Refining a nanobody against a TNase-like protein

The target is a TNase-like domain-containing protein from Phyllobacteriaceae, possibly a single domain of it: MAIPFPTPIPAWRPRFIAAAVTVVAMIFPHSRSLAADVFPGPVMAHVLKVIDGDTFTAQALIWPGQMLTVNVRLRGVDAPELRACCEQEREAAMRATHALEHLIQSDAPVAISNIASDKYYGRVVADVTTGAGDRVAQRLLDADLVKPYAGGGRAGWC

The starting nanobody, numbered sequentially along its chain, is: QVQLQESGGGLVQAGGSLRLSCAASGNIDRLNGMGWYRQAPGKERELVAGISIGAIYFYADSVKGRFTISRDNAKNTVYLQMNSLKPEDTAVYYCAVLVMNRKVSVPPYDYWGQGTQVTVSS

A model of the two together, with the target as the first chain:
């Protein structure tokens, strides 16, 4: 005659608990939409111009016959600034920029993936892979041309 | 292979509304985005509206504020809600998708629906 373990469900769970769940679900979709801002790709992109050691302009092919011009920032890295005050950082920036040009600026397209919107209009953050299979950010990291970056404060170059 | 099933076209009075649907099935693992195109007699086919998985949207200037593209990810279906329709919206409407090859050096595949007629009368 044991009553099932004593966690009785109260008979007075009001219908309004479902309404409160609805309000919480609206809050969660707002948070989930931030996570849903990522476009997995891969997308074929033709590189137009390297801007600096972690940013380039490309034409992405998302829909048949339509190219979208975007600025692409490499995810997970931070390059030295070309217009930095100190000469050491400017020289490092030129090296990073030239290395990125060497890796991606050709007639061959790159693949961009995990594409996230950036607060700057016309810029996205993405993973970039060459036709040869090189993970671009990783190649620059391995050459000590850029630093790891996950947000927050930037490491110094000077 | 990808199959596209279009529906929702027809005849409507100016100022009216229609909703087009495009359901994608088959090998859709690498589907980038889905777009609605239209072709009026004697004109080139144009992209009208596009949507990607990452919520990147496109609208042609001629339809902004009147057309809304949306997606049901559970059904792999894209909708085009067409409001305030005008006679110049009369066209065959096509659904199309771009599917990326696993290797970036291989061109992507494009797949097209057969088209659905939209006719807007005065």
């Amino acid at each position: 005659m044991a009553i099932p373990f004593p966690t009785p469900i109260p008979a007075w769970r009001p219908r309004f608990i479902a309404a409160a769940v609805t309000v919480v679900a609206m809050i969660f979709p707002h948070s989930r939409s931030l996570a849903a801002d990522v476009f997995p790709g891969p997308v074929m992109a033709h590189v137009l111009k390297v801007i600096d050691g972690d940013t380039f302009t490309a034409q992405a092919l998302i829909w048949p016959g339509q190219m979208l011009t975007v600025n692409v920032r490499l995810r997970g890295v931070d390059a030295p600034e070309l217009r930095a005050c100190c000469e050491q950082e400017r020289e490092a920036a030129m090296r990073a920029t030239h290395a990125l040009e060497h890796l991606i600026q050709s007639d061959a397209p790159v693949a961009i993936s995990n594409i996230a919107s950036d607060k700057y209009y016309g810029r996205v953050v993405a993973d970039v892979t060459t036709g040869a299979g090189d993970r671009v950010a990783q190649r620059l990291l391995d050459a000590d041309l850029v630093k790891p970056y996950a947000g927050g404060g930037r490491a110094g170059w000077c | 292979q990808v199959q596209l099933q279009e529906s929702g076209g027809g005849l409507v009075q100016a100022g009216g509304s229609l909703r087009l649907s495009c359901a994608a099935s088959g090998n859709i693992d690498r589907l980038n985005g889905m777009g609605w195109y239209r072709q009026a007699p004697g004109k080139e086919r144009e992209l009208v509206a596009g949507i990607s998985i990452g919520a990147i949207y496109f609208y042609a200037d001629s339809v902004k504020g009147r057309f809304t593209i949306s997606r049901d990810n559970a059904k792999n279906t894209v909708y085009l809600q067409m409001n305030s329709l005008k006679p110049e919206d009369t066209a065959v409407y096509y659904c199309a998708v771009l599917v990326m090859n696993r290797k970036v050096s291989v061109p992507p595949y494009d797949y097209w629906g057969q088209g659905t007629q939209v006719t807007v009368s005065s």

All structures and outcomes here are model predictions, and none has been tested experimentally.

Does G33M/F58M strengthen the nanobody's binding to the target?

Prediction: No, binding gets weaker. In the binder, Gly33 of CDR1 grazes the target's Ile62 and Trp63, while Phe58 of CDR2 rests against Trp63. The variant cannot be placed reliably. Methionine may crowd the first site or make a poorer partner for tryptophan at the second. The starting sequence remains the working design.

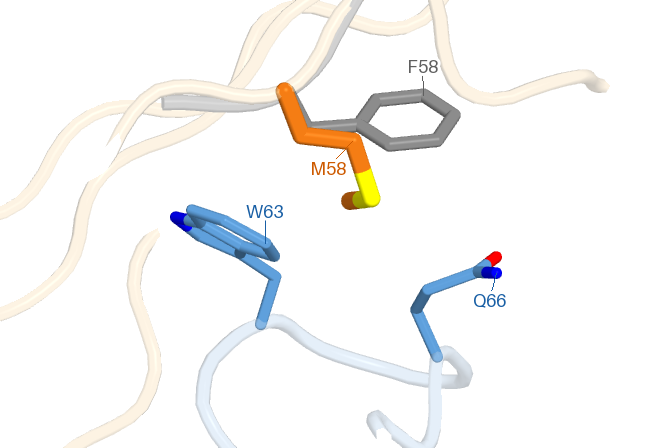
F58M beside the target's Trp63 and Gln66, with the old side chain gray, the new one orange and target residues blue. These views use one predicted model apiece and draw its polar contacts as dashes; the text follows the consensus of the predictions, so the two can differ.

How would you describe the impact of I53F/M100Y on binding?

Prediction: Positive, most likely. In CDR3, Tyr100 keeps methionine's contacts with the target's Pro42, Val43 and Met44 and adds a hydrogen bond to the backbone of Leu61. In CDR2, Phe53 holds on to the target's Phe39 but lets go of Pro40 as the pose shifts. Both rings suit these nonpolar surfaces, though neither can be credited alone. The variant becomes the working design.

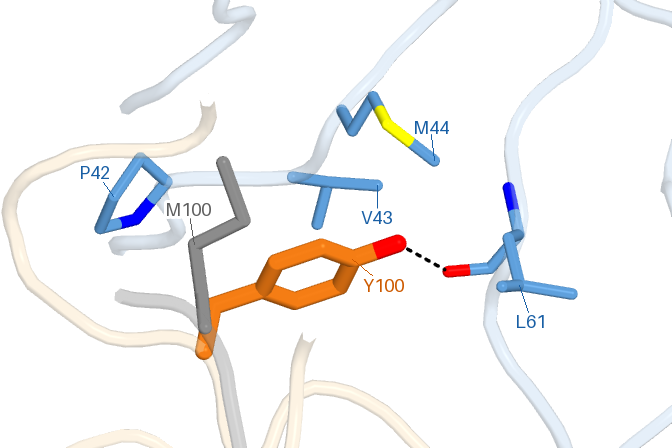
M100Y with the target's Pro42, Val43, Met44 and Leu61.

How does binding shift, if at all, with M34A/Y100W?

Prediction: It shifts downward. The binder's Met34, in CDR1, makes a backbone hydrogen bond to the target's Trp63. Alanine could keep that bond, but might support the loop less well. Tryptophan at 100 is bulkier than tyrosine and lacks the hydroxyl that probably reaches the target's Leu61. No dependable pose emerges, and both substitutions are dropped.

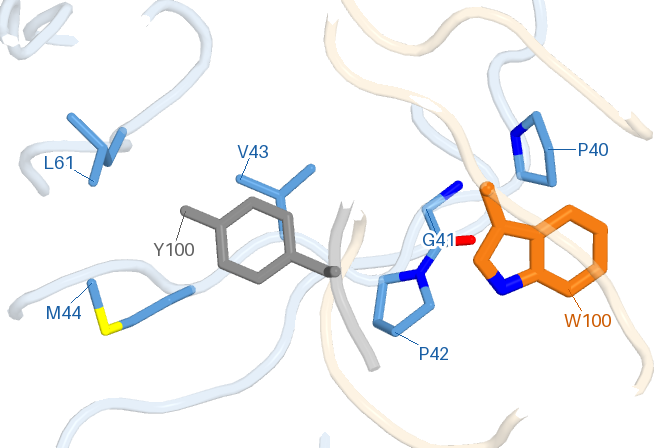
Y100W near the target's Pro40 to Met44 and Leu61.

Does N32K/S52K make the nanobody bind more tightly?

Prediction: No, binding gets much weaker. Asn32 in CDR1 hydrogen-bonds to the backbone of the target's Gly41 and Pro42 and touches Val43, while Ser52 in CDR2 lies against the target's Ile62. Long, charged lysines plausibly fit badly in such close, largely nonpolar surroundings. The model finds no convincing complex, and the working design stands.

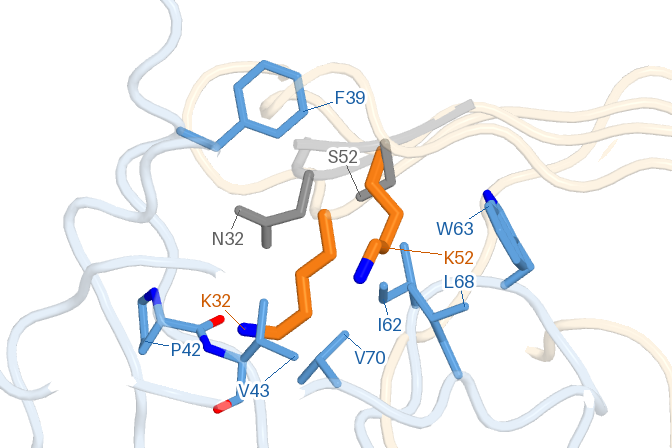
N32K/S52K among target residues including Pro42, Val43, Ile62 and Trp63.

What impact does Y57T/S105P have on binding?

Prediction: Positive, most likely. Tyr57 in CDR2 only brushes the target's Trp63, whereas Thr57 makes a backbone hydrogen bond to the target's Tyr121. In CDR3, Ser105 has no lasting contact, but Pro105 meets the target's Pro109 and may stiffen the loop.

The pose moves too. The binder's Phe53 gains the target's Val124 and its Arg71 gains Phe39, while its Met34 and Ile51 lose their backbone bonds to Trp63. The benefit may come from this reseating as a whole. Both substitutions are carried forward.

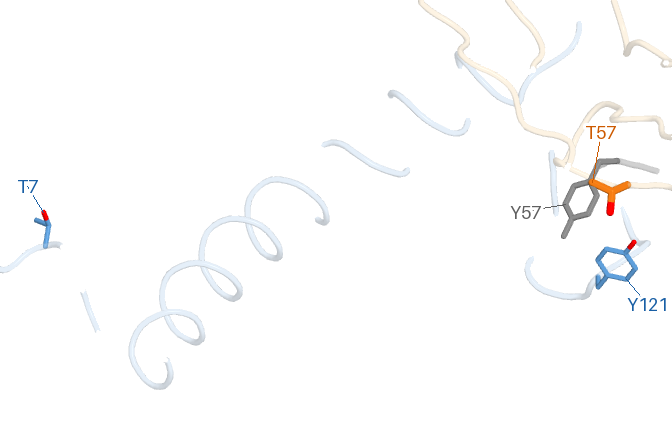
Y57T with the target's Thr7 and Tyr121.

Can you tell which way binding shifts, if at all, with L98H/Y100F?

Prediction: It shifts sharply downward. Leu98 in CDR3 lies against the target's Leu61, Ile62, Trp63 and Pro64, a hydrophobic stretch that probably suits polar histidine poorly. Phenylalanine at binder position 100 keeps a ring but has no hydroxyl to offer the backbone of Leu61. Either could explain why no trustworthy pose is found. Neither is kept.

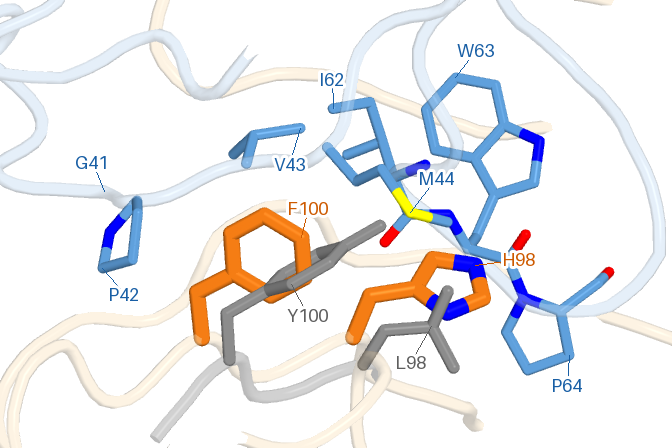
L98H/Y100F beside the target's Gly41 to Met44 and Ile62 to Pro64.

Does K103E strengthen binding?

Prediction: No, binding stays about the same. Lys103 in CDR3 has no persistent contact, and glutamate only skims the target's Pro42 and Ala111. Tolerance of a charge reversal suggests an exposed position that contributes little. The working design keeps lysine.

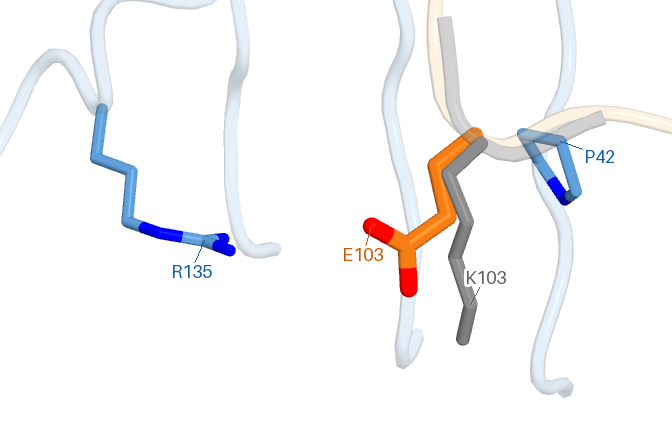
K103E with the target's Pro42 and Arg135.

How would you describe the effect of F53Y/F58R on binding?

Prediction: Strongly negative, most likely. The binder's Phe53 now sits among the target's Phe39, Ile62, Ile115 and Val124, where an added hydroxyl might be buried without a partner. Arginine at 58 replaces the ring lying on the target's Trp63 and Gln66 with a flexible, charged chain. The variant has no reliable pose, so both phenylalanines stay.

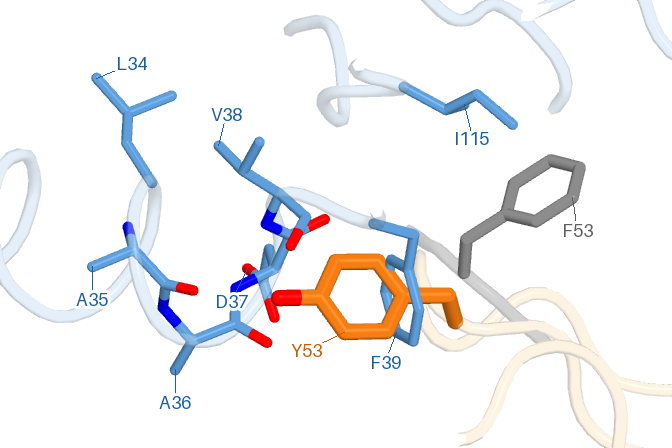
F53Y near the target's Leu34 to Phe39 and Ile115.

Where does binding go with V104N?

Prediction: It shifts upward. Val104 in CDR3 by now hardly reaches the target's Ala111, and asparagine makes no stable contact, so local contacts do not explain the gain. Perhaps a polar residue is more comfortable at this exposed spot.

As the pose adjusts, the binder's Arg30 trades a hydrogen bond to the target's Gly41 backbone for one to Val38. Both Arg30 and framework Asn73 settle against the target's Phe39, while the binder's Ser52 loses touch with Trp63. Asn104 joins the working design.

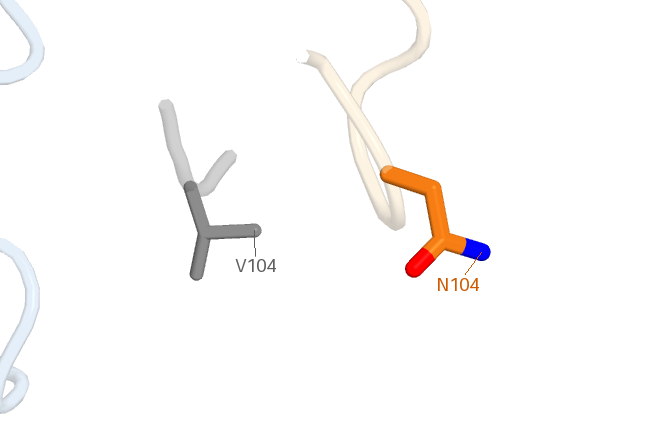
V104N, with no target residue near enough to be drawn.

Does Y100H/R102S strengthen the nanobody's hold on the target?

Prediction: No, binding gets far weaker. Histidine is shorter and more polar than the binder's Tyr100, so it may neither cover the target's Pro42 to Met44 nor reach the Leu61 backbone. Serine also removes the long side chain that Arg102, in CDR3, lays against Pro42. The complex cannot be modelled with confidence, and the pair is discarded.

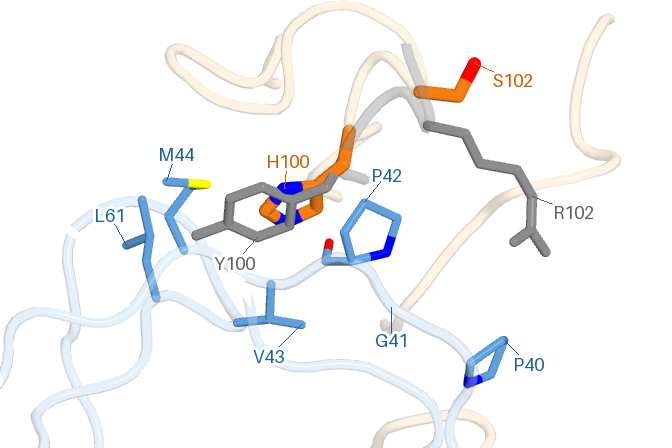
Y100H/R102S with the target's Pro40 to Met44 and Leu61.

How would you judge the impact of P108L on binding?

Prediction: Strongly negative, most likely. Pro108 in CDR3 has no steady contact with the target in the working design, yet replacing it leaves no credible pose. Lost contacts cannot account for that. Proline restricts the backbone, so it may hold CDR3 in the shape that presents Leu98 and Tyr100. It stays.

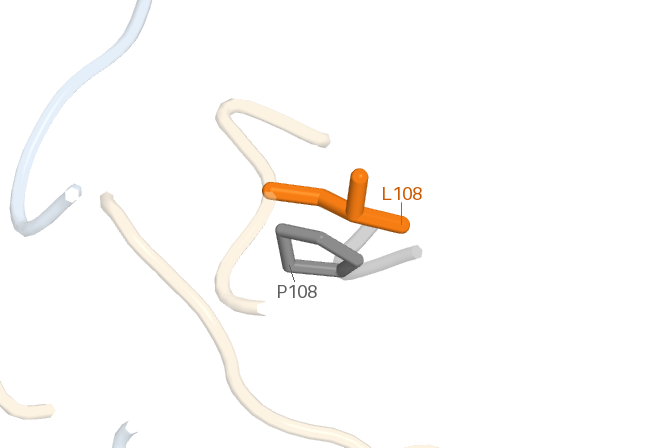
P108L, with no target residue near enough to be drawn.

How does binding shift, if at all, with I56S/K103E?

Prediction: It shifts far downward. Ile56 in CDR2 rests on the target's Leu68 and Gly122. The variant takes a different pose, with Ser56 touching the target's Phe39 and hydrogen-bonding to the Gly41 backbone, while the binder's position 103 stays out of contact. Since K103E alone made little difference in an earlier design, the loss of isoleucine's hydrophobic bulk is the likelier cause. The working design is unchanged.

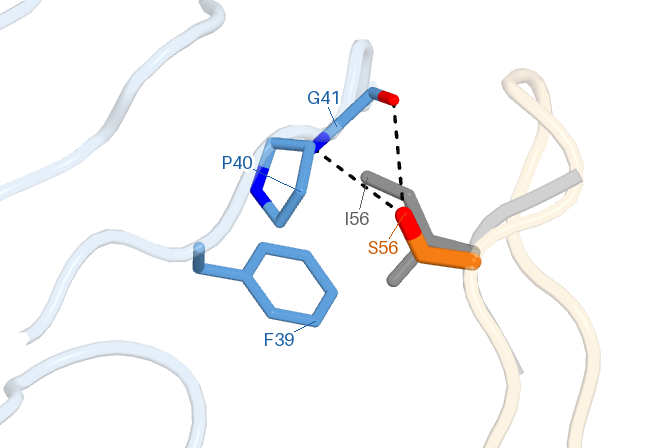
I56S with the target's Phe39, Pro40 and Gly41.

Does S52A/G54N strengthen binding?

Prediction: Yes, it strengthens binding. In CDR2, Ala52 keeps serine's contact with the target's Ile62 and adds Trp63, consistent with a methyl group suiting this nonpolar spot. Gly54 only grazes the target's Phe39 and Ser117, whereas Asn54 hydrogen-bonds to Ser117. The binder's Arg30 also comes to lie against the target's Asp37. The two substitutions cannot be weighed separately, and both enter the working design.

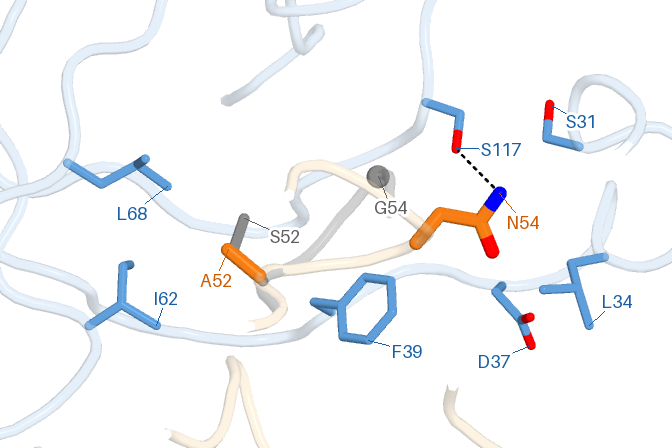
S52A/G54N among target residues including Phe39, Ile62 and Ser117.

How would you describe the impact of A52H on binding?

Prediction: Strongly negative, most likely. The binder's Ala52 fits against the target's Ile62 and Trp63, and with histidine there the model cannot settle on a pose. Serine and alanine are both accommodated, while lysine appeared in a much poorer variant, so the space probably admits only a small side chain. Alanine is retained.

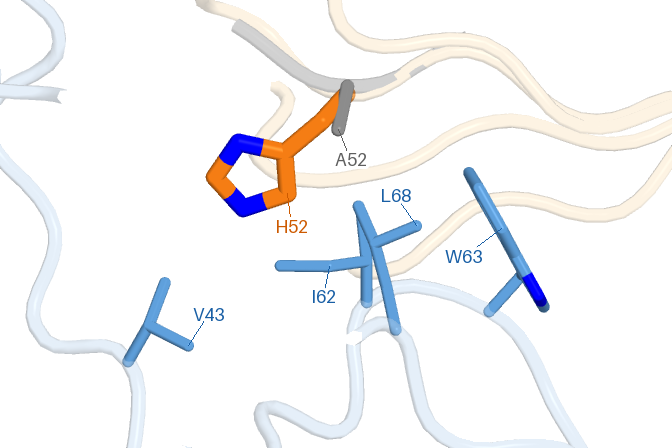
A52H with the target's Val43, Ile62, Trp63 and Leu68.

Can you tell how binding shifts, if at all, with D29Q/P108V?

Prediction: It shifts steeply downward. Asp29 in CDR1 has only a glancing contact with the target's Pro40, and the binder's Pro108 has no steady one. No reliable pose is found. The result echoes P108L and again suggests a structural role for proline, though glutamine may contribute. Neither substitution is adopted.

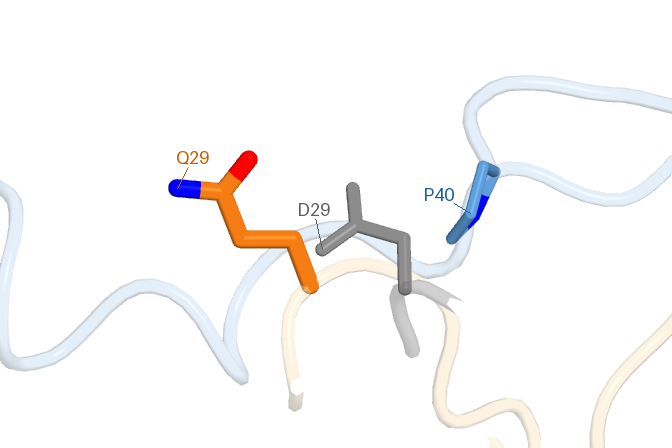
D29Q beside the target's Pro40.

The best design overall carries S52A/I53F/G54N/Y57T/M100Y/V104N/S105P. It is predicted to bind far better than the start, with a confidently modelled interface, and its sequence is: QVQLQESGGGLVQAGGSLRLSCAASGNIDRLNGMGWYRQAPGKERELVAGIAFNAITFYADSVKGRFTISRDNAKNTVYLQMNSLKPEDTAVYYCAVLVYNRKNPVPPYDYWGQGTQVTVSS

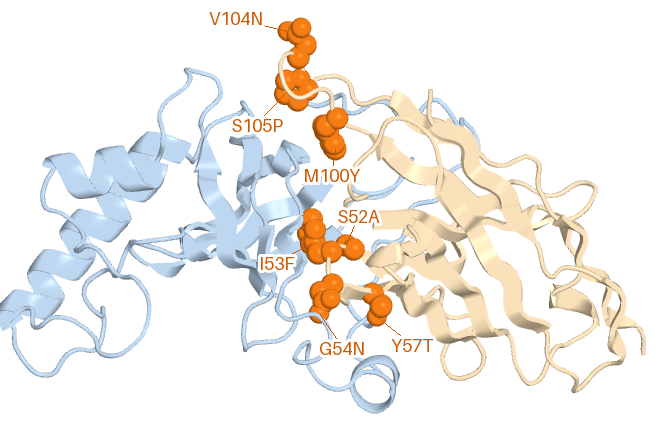
The final complex, with the target pale blue, the binder pale orange and side chains that differ from the start as orange spheres.

What, then, does this target want? The predictions favor hydrophobic cover for its Leu61 to Pro64 stretch, supplied by the binder's Leu98, Phe58 and a small Ala52, with framework Tyr37, Leu47 and Trp112 alongside. They favor a nonpolar ring at binder position 53 against the target's Phe39, Ile62, Ile115 and Val124, and an aliphatic side chain at 56 against Leu68 and Val70. At binder position 100 they favor tyrosine, which both covers the target's Pro42 to Met44 and bonds to the Leu61 backbone, although every alternative was compared alongside another substitution.

Around this core, the modelled polar contacts join binder Asn54 to target Ser117, the backbone of binder Thr57 to target Tyr121, and binder Arg30 to target Asp37 through a salt bridge. In CDR3, the predictions favor asparagine over valine at 104, tolerate either charge at 103, and accept proline at 105, which ends up against the target's Met44. They argue against bulk at 52, against polar or charged replacements for the hydrophobic core residues, and against replacing Pro108, which appears to matter even without a steady hold on the target.